# Mutating a minibinder against a *Nocardioides humi* thioredoxin family protein

The target was a thioredoxin family protein from *Nocardioides humi*.

Target sequence: MSRGVRSATDRDFADLVLGAATPVLVCFHRGAPAADELDVLARDLPWLTCVRIDMDRWPRTAASYRVTEAPTLVLFQRGAPVLTLAAGQQPTLVRRTVEALAPRP

Starting binder sequence: MRQYFIPGSYTTREGGEEKRLRMEIPATRENLRKVLKVYMDEAYEATKKKDPPKVYLEDNVLILIFEGPGVQVTIEADLKPLLEAEAEAAQ

Here is the predicted structure of the unmutated complex.
């Protein structure tokens, strides 16, 4: 059974993300997995909780955070969004930005 | 209080191709400084230059332009939400 990145729904998002003791990096995606990048981030930044959510299947959560395009990454800290990154395939920049706002404890 | 976010972007232009990463962060000077540091470091590496970027401030939008051989990086941050957040905090 794979570990590292969990899939959320509209029903469990609050428990997985808003209730987390650690920073949570959420990938809002459409369709089959663009989540390879998130798997790498989860491995490289192990102090983060990493979550994906399909915004076509579970559109209420994306709407709540005004996410309109895929993929969009949102970093949550103590239940609040502290970084939104949309579009672009610049994985080193994405990792560096996430790490700057949620550094290793 | 109302939560404000700074919208911004990191754009590379190379060989006629444009790639843009858009971002939003909570509107504080500390968050802005952290993200600008990361973006500028990445831009210096991408353009292979130590020279400072061209800096523009247009309608409170900060624009930094890094030029290198065959590559340009533009960093943008709309500072209006930061100014609004600071004005509200002063009330």

All structures and binding effects described here came from computation rather than experiment.

## 1. Mutant R20M

R20M, in the binder's second strand, was predicted to weaken binding. The arginine had only grazed target residues A86, A87, G88 and Q90, and methionine did the same. The contacts therefore did not explain the result, though a charged side chain may suit this marginal position better than a hydrophobic one. The starting design remained the current lead.

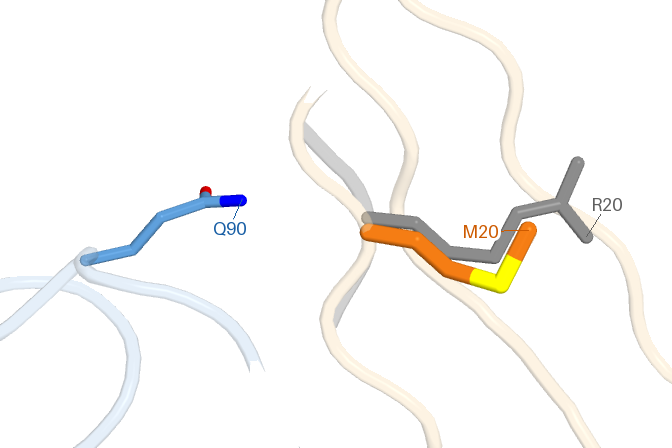
R20M beside target Q90, with the old side chain in gray, the new one in orange and the target in blue. These views use one predicted model apiece and draw its polar contacts as dashes; only those that persist from model to model count as bonds in the text.

## 2. Mutant I25V

Predicted affinity rose with I25V, farther along the same strand. Isoleucine had made only glancing contact with target V82, L83 and L101, whereas valine settled against L83. Both are β-branched and suit a strand, so the shorter side chain may simply have fitted this hydrophobic patch better. Binder K34 and V35 lost their packing against target L101, but the mutant still became the current lead.

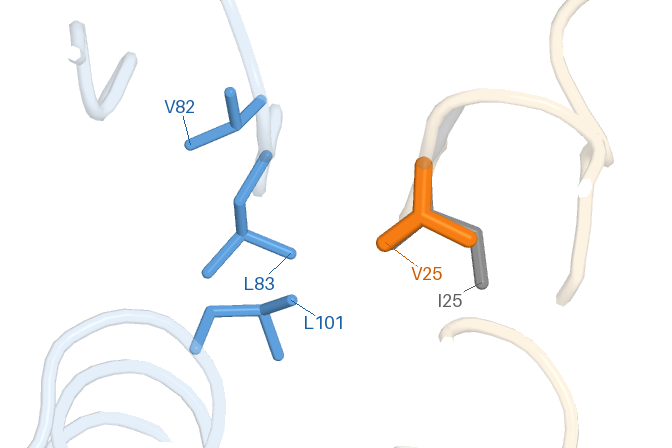
I25V with target V82, L83 and L101.

## 3. Mutant F5E

F5E, in the binder's first strand, gave a predicted loss. Phenylalanine had brushed target P81, and glutamate kept no consistent contact with the target. A carboxylate is a poor partner for a proline ring, and the loss of hydrophobic character here was a plausible cause. The mutation was dropped.

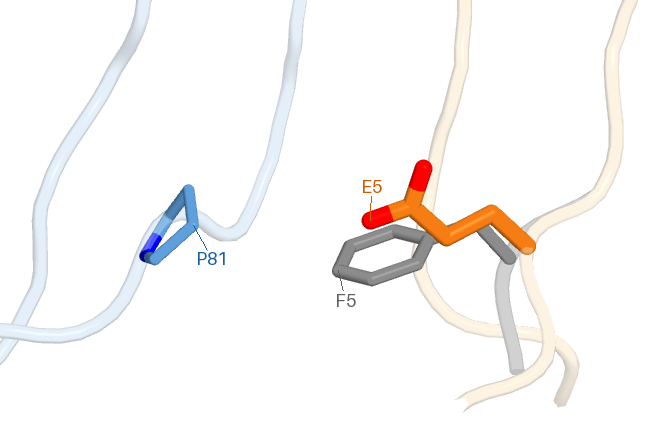
F5E near target P81.

## 4. Mutant E45K

Reversing a charge in the binder's first helix with E45K left predicted affinity about the same. Glutamate had formed a salt bridge with target R96, and lysine put a positive charge near that arginine instead. However, binder D41 took up a salt bridge with R96, which may have compensated. The current lead kept E45.

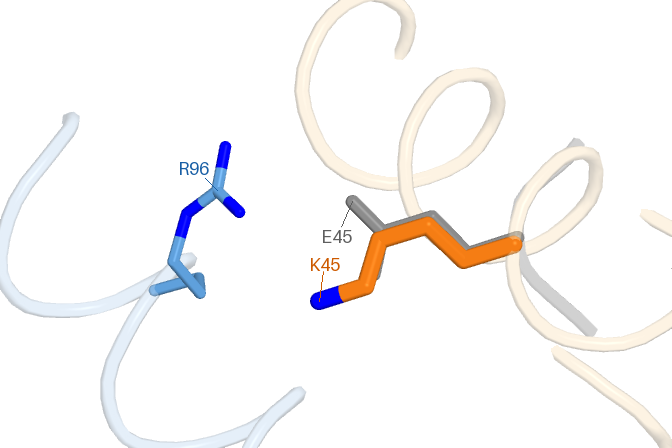
E45K next to target R96.

## 5. Mutant E24S

E24S, in the second strand, had essentially no predicted effect and was not kept. Serine made the same backbone-to-backbone hydrogen bond with target T84 that glutamate had, and binder Y39 gained contact with target T97. Strand pairing uses main-chain atoms, which probably explains why the side chain could be shortened and neutralized without cost.

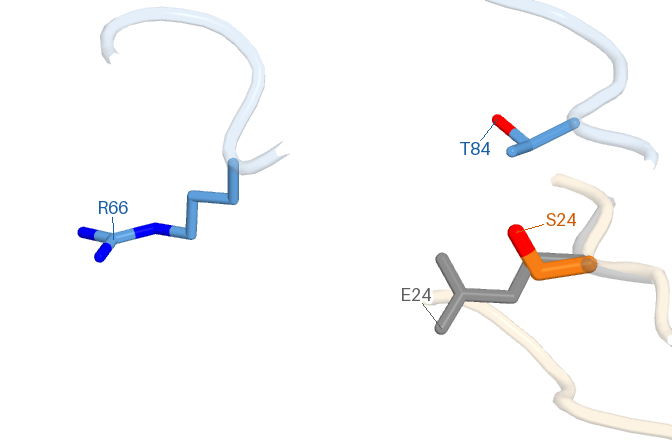
E24S with target R66 and T84.

## 6. Mutant L21V

The predicted effect of L21V was negative. From the second strand, leucine had nestled among target L85, A87, L93 and V94, where a strand and a helix form a hydrophobic surface. Valine rested against Q90 and L93 instead. Being a carbon smaller, it probably buried too little of that surface, and L21 stayed.

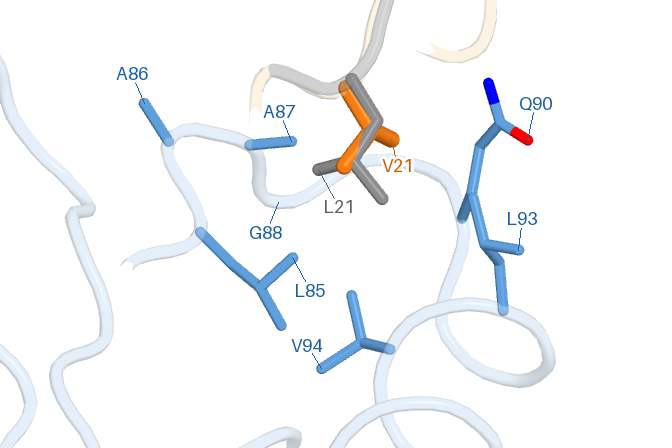
L21V among target L85, A86, A87, G88, Q90, L93 and V94.

## 7. Mutant F5L

With F5L, predicted affinity hardly moved. Leucine lost phenylalanine's light touch on target P81 and made no other lasting contact with the target. Since glutamate had also lost that touch and fared worse, the side chain's nonpolar character seemed to matter more than the contact itself. The current lead was unchanged.

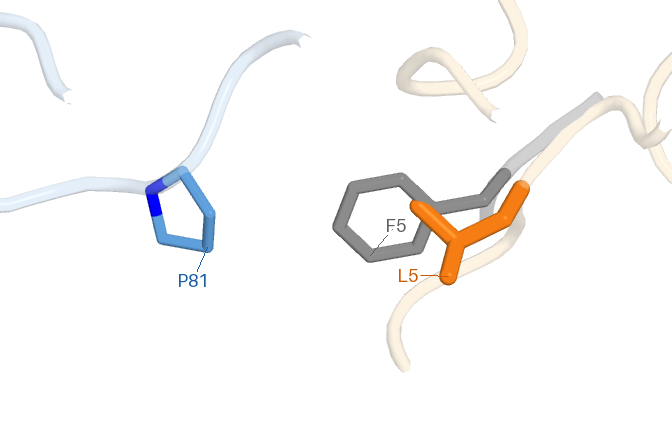
F5L near target P81.

## 8. Mutant P26A

P26A, in the second strand, was predicted to strengthen binding. Proline had leaned against target V82, and alanine kept that contact while adding a backbone-to-backbone hydrogen bond with it. Proline has no amide hydrogen to donate, so replacing it probably let the strand pairing extend.

The surroundings tightened too: binder Q3 hydrogen-bonded to the backbone of target P81, F5 closed onto P81, and M23 met target L83. This mutant, carrying both I25V and P26A, became the current lead.

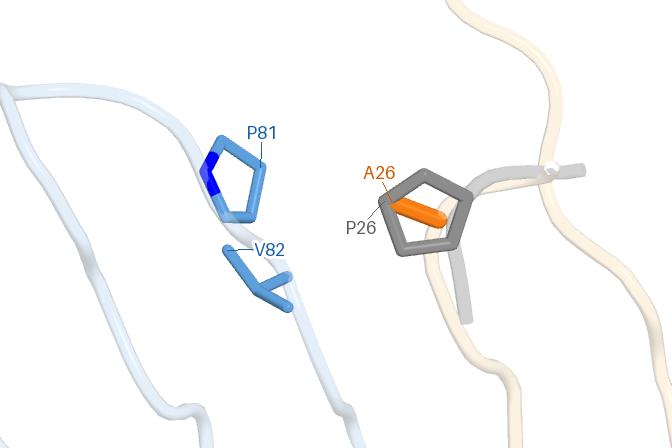
P26A with target P81 and V82.

## 9. Mutant L21I

L21I was predicted to be roughly neutral. Leucine had been seated against target L85, L93 and V94, while isoleucine only skimmed A86, Q89 and L93, and binder R22 lost its backbone hydrogen bond to A86. Meanwhile, binder V35 and V38 gained contact with target T97. Those gains, or isoleucine's extra carbon, may explain why it was tolerated where valine was not. It was not carried forward.

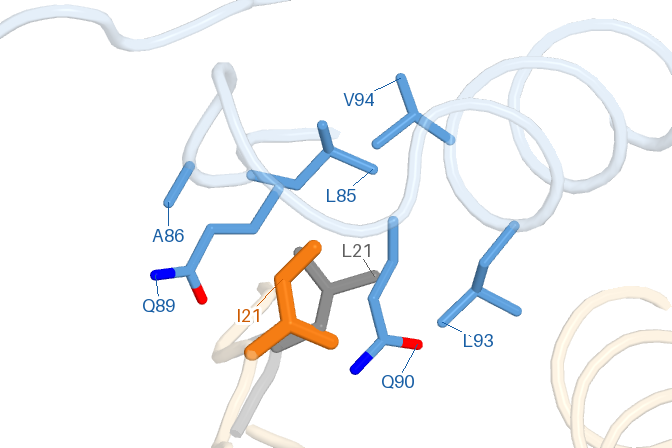
L21I among target L85, A86, Q89, Q90, L93 and V94.

## 10. Mutant Q3M

No clear predicted gain or loss came from Q3M, in a loop near the binder's N-terminus. Glutamine had hydrogen-bonded to the backbone of target P81, and methionine lay against that residue instead. The trade of a polar contact for a nonpolar one appeared to be even, and Q3 was retained.

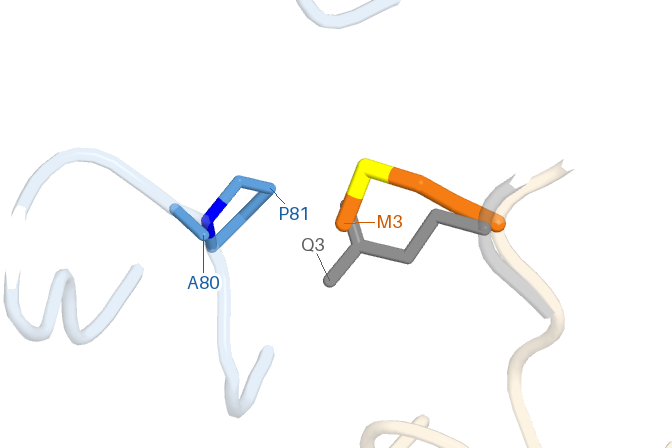
Q3M beside target A80 and P81.

## 11. Mutant E45W

Predicted affinity held steady with E45W. The helix lost this glutamate's salt bridge to target R96, and tryptophan found no stable partner on the target. The backbone hydrogen bond between binder R22 and target A86 also disappeared. Taken with E45K, this suggested that the salt bridge from position 45 was dispensable, although the current lead kept it.

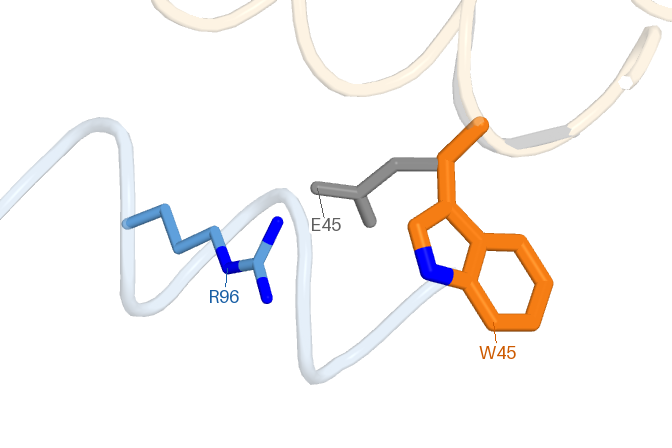
E45W near target R96.

## 12. Mutant R22K

The conservative R22K mutation, in the second strand, made little difference to predicted binding. Arginine had paired with target A86 through the backbone, whereas lysine made only faint contact with T84, L85 and A86. That hydrogen bond had also vanished in other neutral mutants, so this end of the pairing seemed to contribute little. R22 stayed.

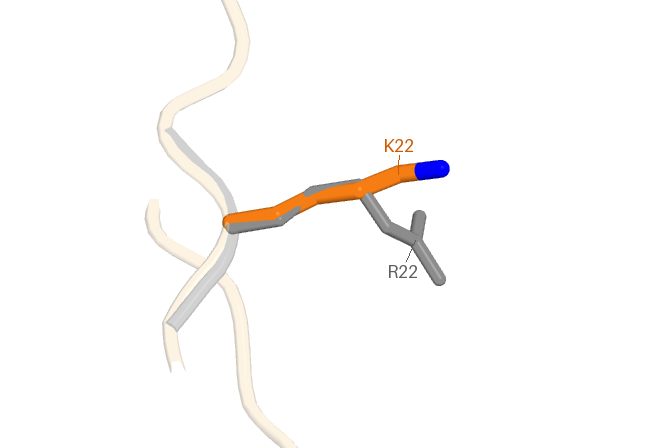
R22K, with no target residue close enough to be drawn.

## 13. Mutant N31D

N31D, in the first helix, was expected neither to enhance nor to reduce affinity. Aspartate, nearly identical to asparagine in shape, sat against target L101 just as asparagine had. Binder V35 gained contact with target T97, while M23 lost target L83 and V25 lost L101. The new charge was apparently tolerated, but the mutation was not adopted.

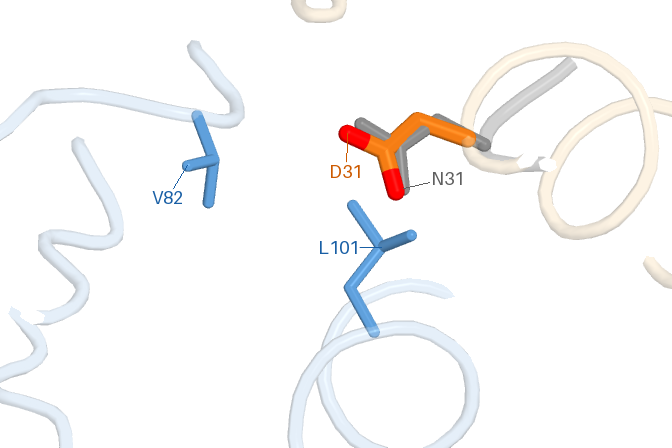
N31D with target V82 and L101.

## 14. Mutant V38L

V38L, also in the first helix, left predicted binding about where it was. Valine had rested against target R96, and leucine reached both R96 and T97. Binder Y39 gained packing and a hydrogen bond with T97, and E42 pressed against R96. In exchange, binder K34 lost target A100 and E45 lost its salt bridge to R96. The changes seemed to cancel, and V38 remained.

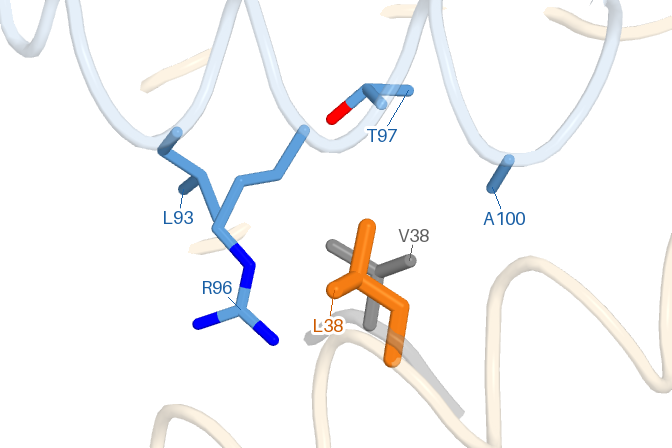
V38L facing target L93, R96, T97 and A100.

## 15. Mutant R22I

The predicted effect of R22I was negligible. Isoleucine preserved arginine's backbone hydrogen bond to target A86, and binder Y39 gained contact with target T97. With both lysine and isoleucine tolerated, position 22 appeared to need neither arginine nor a positive charge. The current lead stood.

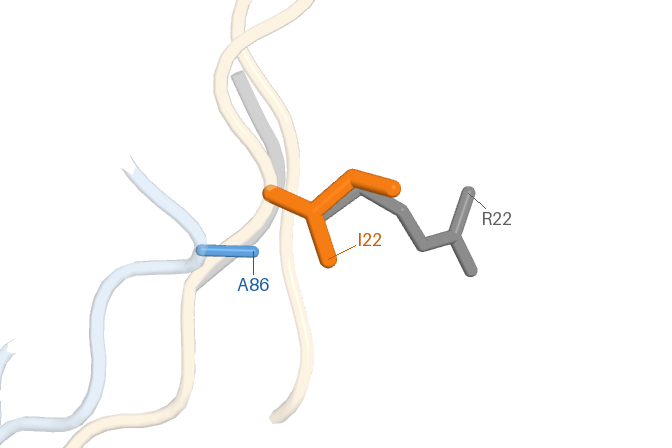
R22I beside target A86.

## 16. Mutant V38Y

Predicted affinity fell sharply with V38Y. Tyrosine kept valine's contact with target R96 and added L93, while binder Y39 gained packing and a hydrogen bond with T97. Binder K34 lost target A100, E45 lost its salt bridge to R96, and V25 lost L83.

Most of these shifts had also accompanied the neutral V38L, so they could hardly account for the drop. More likely, the aromatic ring was too bulky to fit between the helices and disturbed the binder's seating as far away as V25. The mutation was discarded.

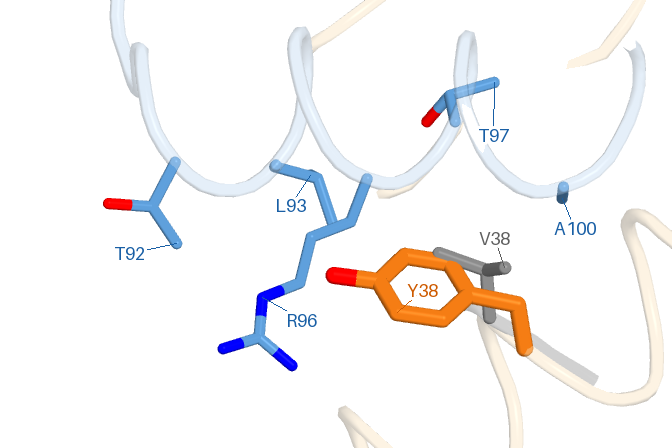
V38Y facing target T92, L93, R96, T97 and A100.

## 17. Mutant E24T

E24T brought no appreciable change in predicted affinity and was not kept. Threonine, like glutamate and serine, held the backbone hydrogen bond to target T84, again suggesting that the main chain did the work at this position.

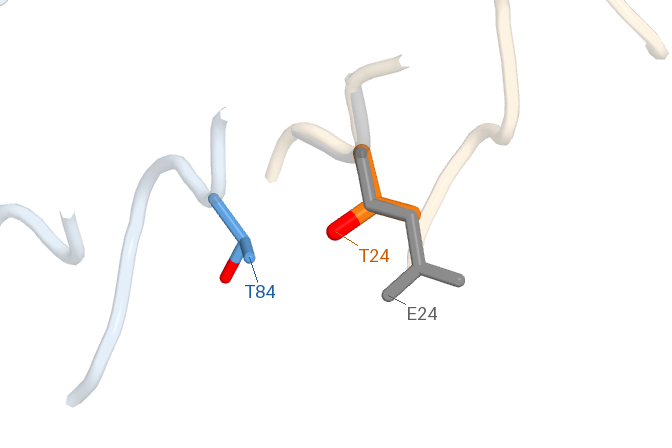
E24T beside target T84.

## The best design and what the target wants

The best design carried I25V and P26A. It had a confidently modelled interface and was predicted to bind more strongly than the starting design.

Final binder sequence: MRQYFIPGSYTTREGGEEKRLRMEVAATRENLRKVLKVYMDEAYEATKKKDPPKVYLEDNVLILIFEGPGVQVTIEADLKPLLEAEAEAAQ

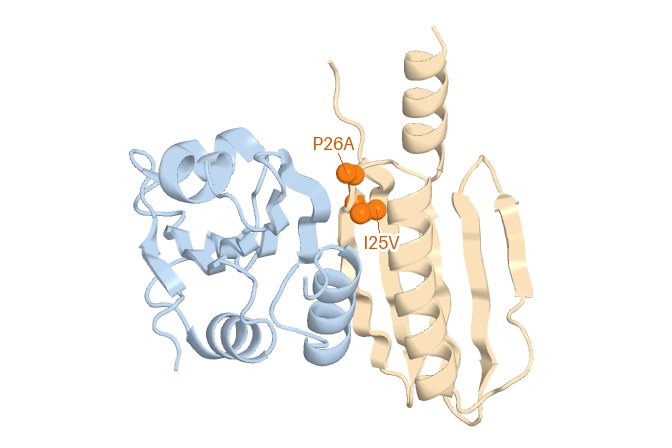
The final complex, with the target in pale blue, the binder in pale orange and the side chains that differ from the start as orange spheres.

The predictions favored a binder strand paired with the target's strand, with backbone hydrogen bonds from binder positions 22, 24 and 26 to target A86, T84 and V82. Side chains at 22 and 24 could vary, but position 26 did better with alanine, which has a free backbone amide, than with proline.

Hydrophobic side chains along that strand supplied the packing: binder L21 against target L85, L93 and V94, M23 against L83 and L85, and V25 against L83 and L101. The predictions preferred a side chain of leucine's size at 21 and the compact valine at 25. At the margins, they favored a nonpolar residue at 5, beside target P81, and arginine over methionine at 20.

The binder's first helix covered the target's helix, with N31, K34 and V35 at target L101, V38 at R96, and Y39 and E42 at L93. Position 38 accepted valine or leucine. Binder E42 and E45 both formed salt bridges with target R96, but E45 was replaceable and E42 was never varied. The predictions argued against proline at 26, glutamate at 5, an undersized side chain at 21 and, most strongly, a bulky aromatic such as tyrosine at 38.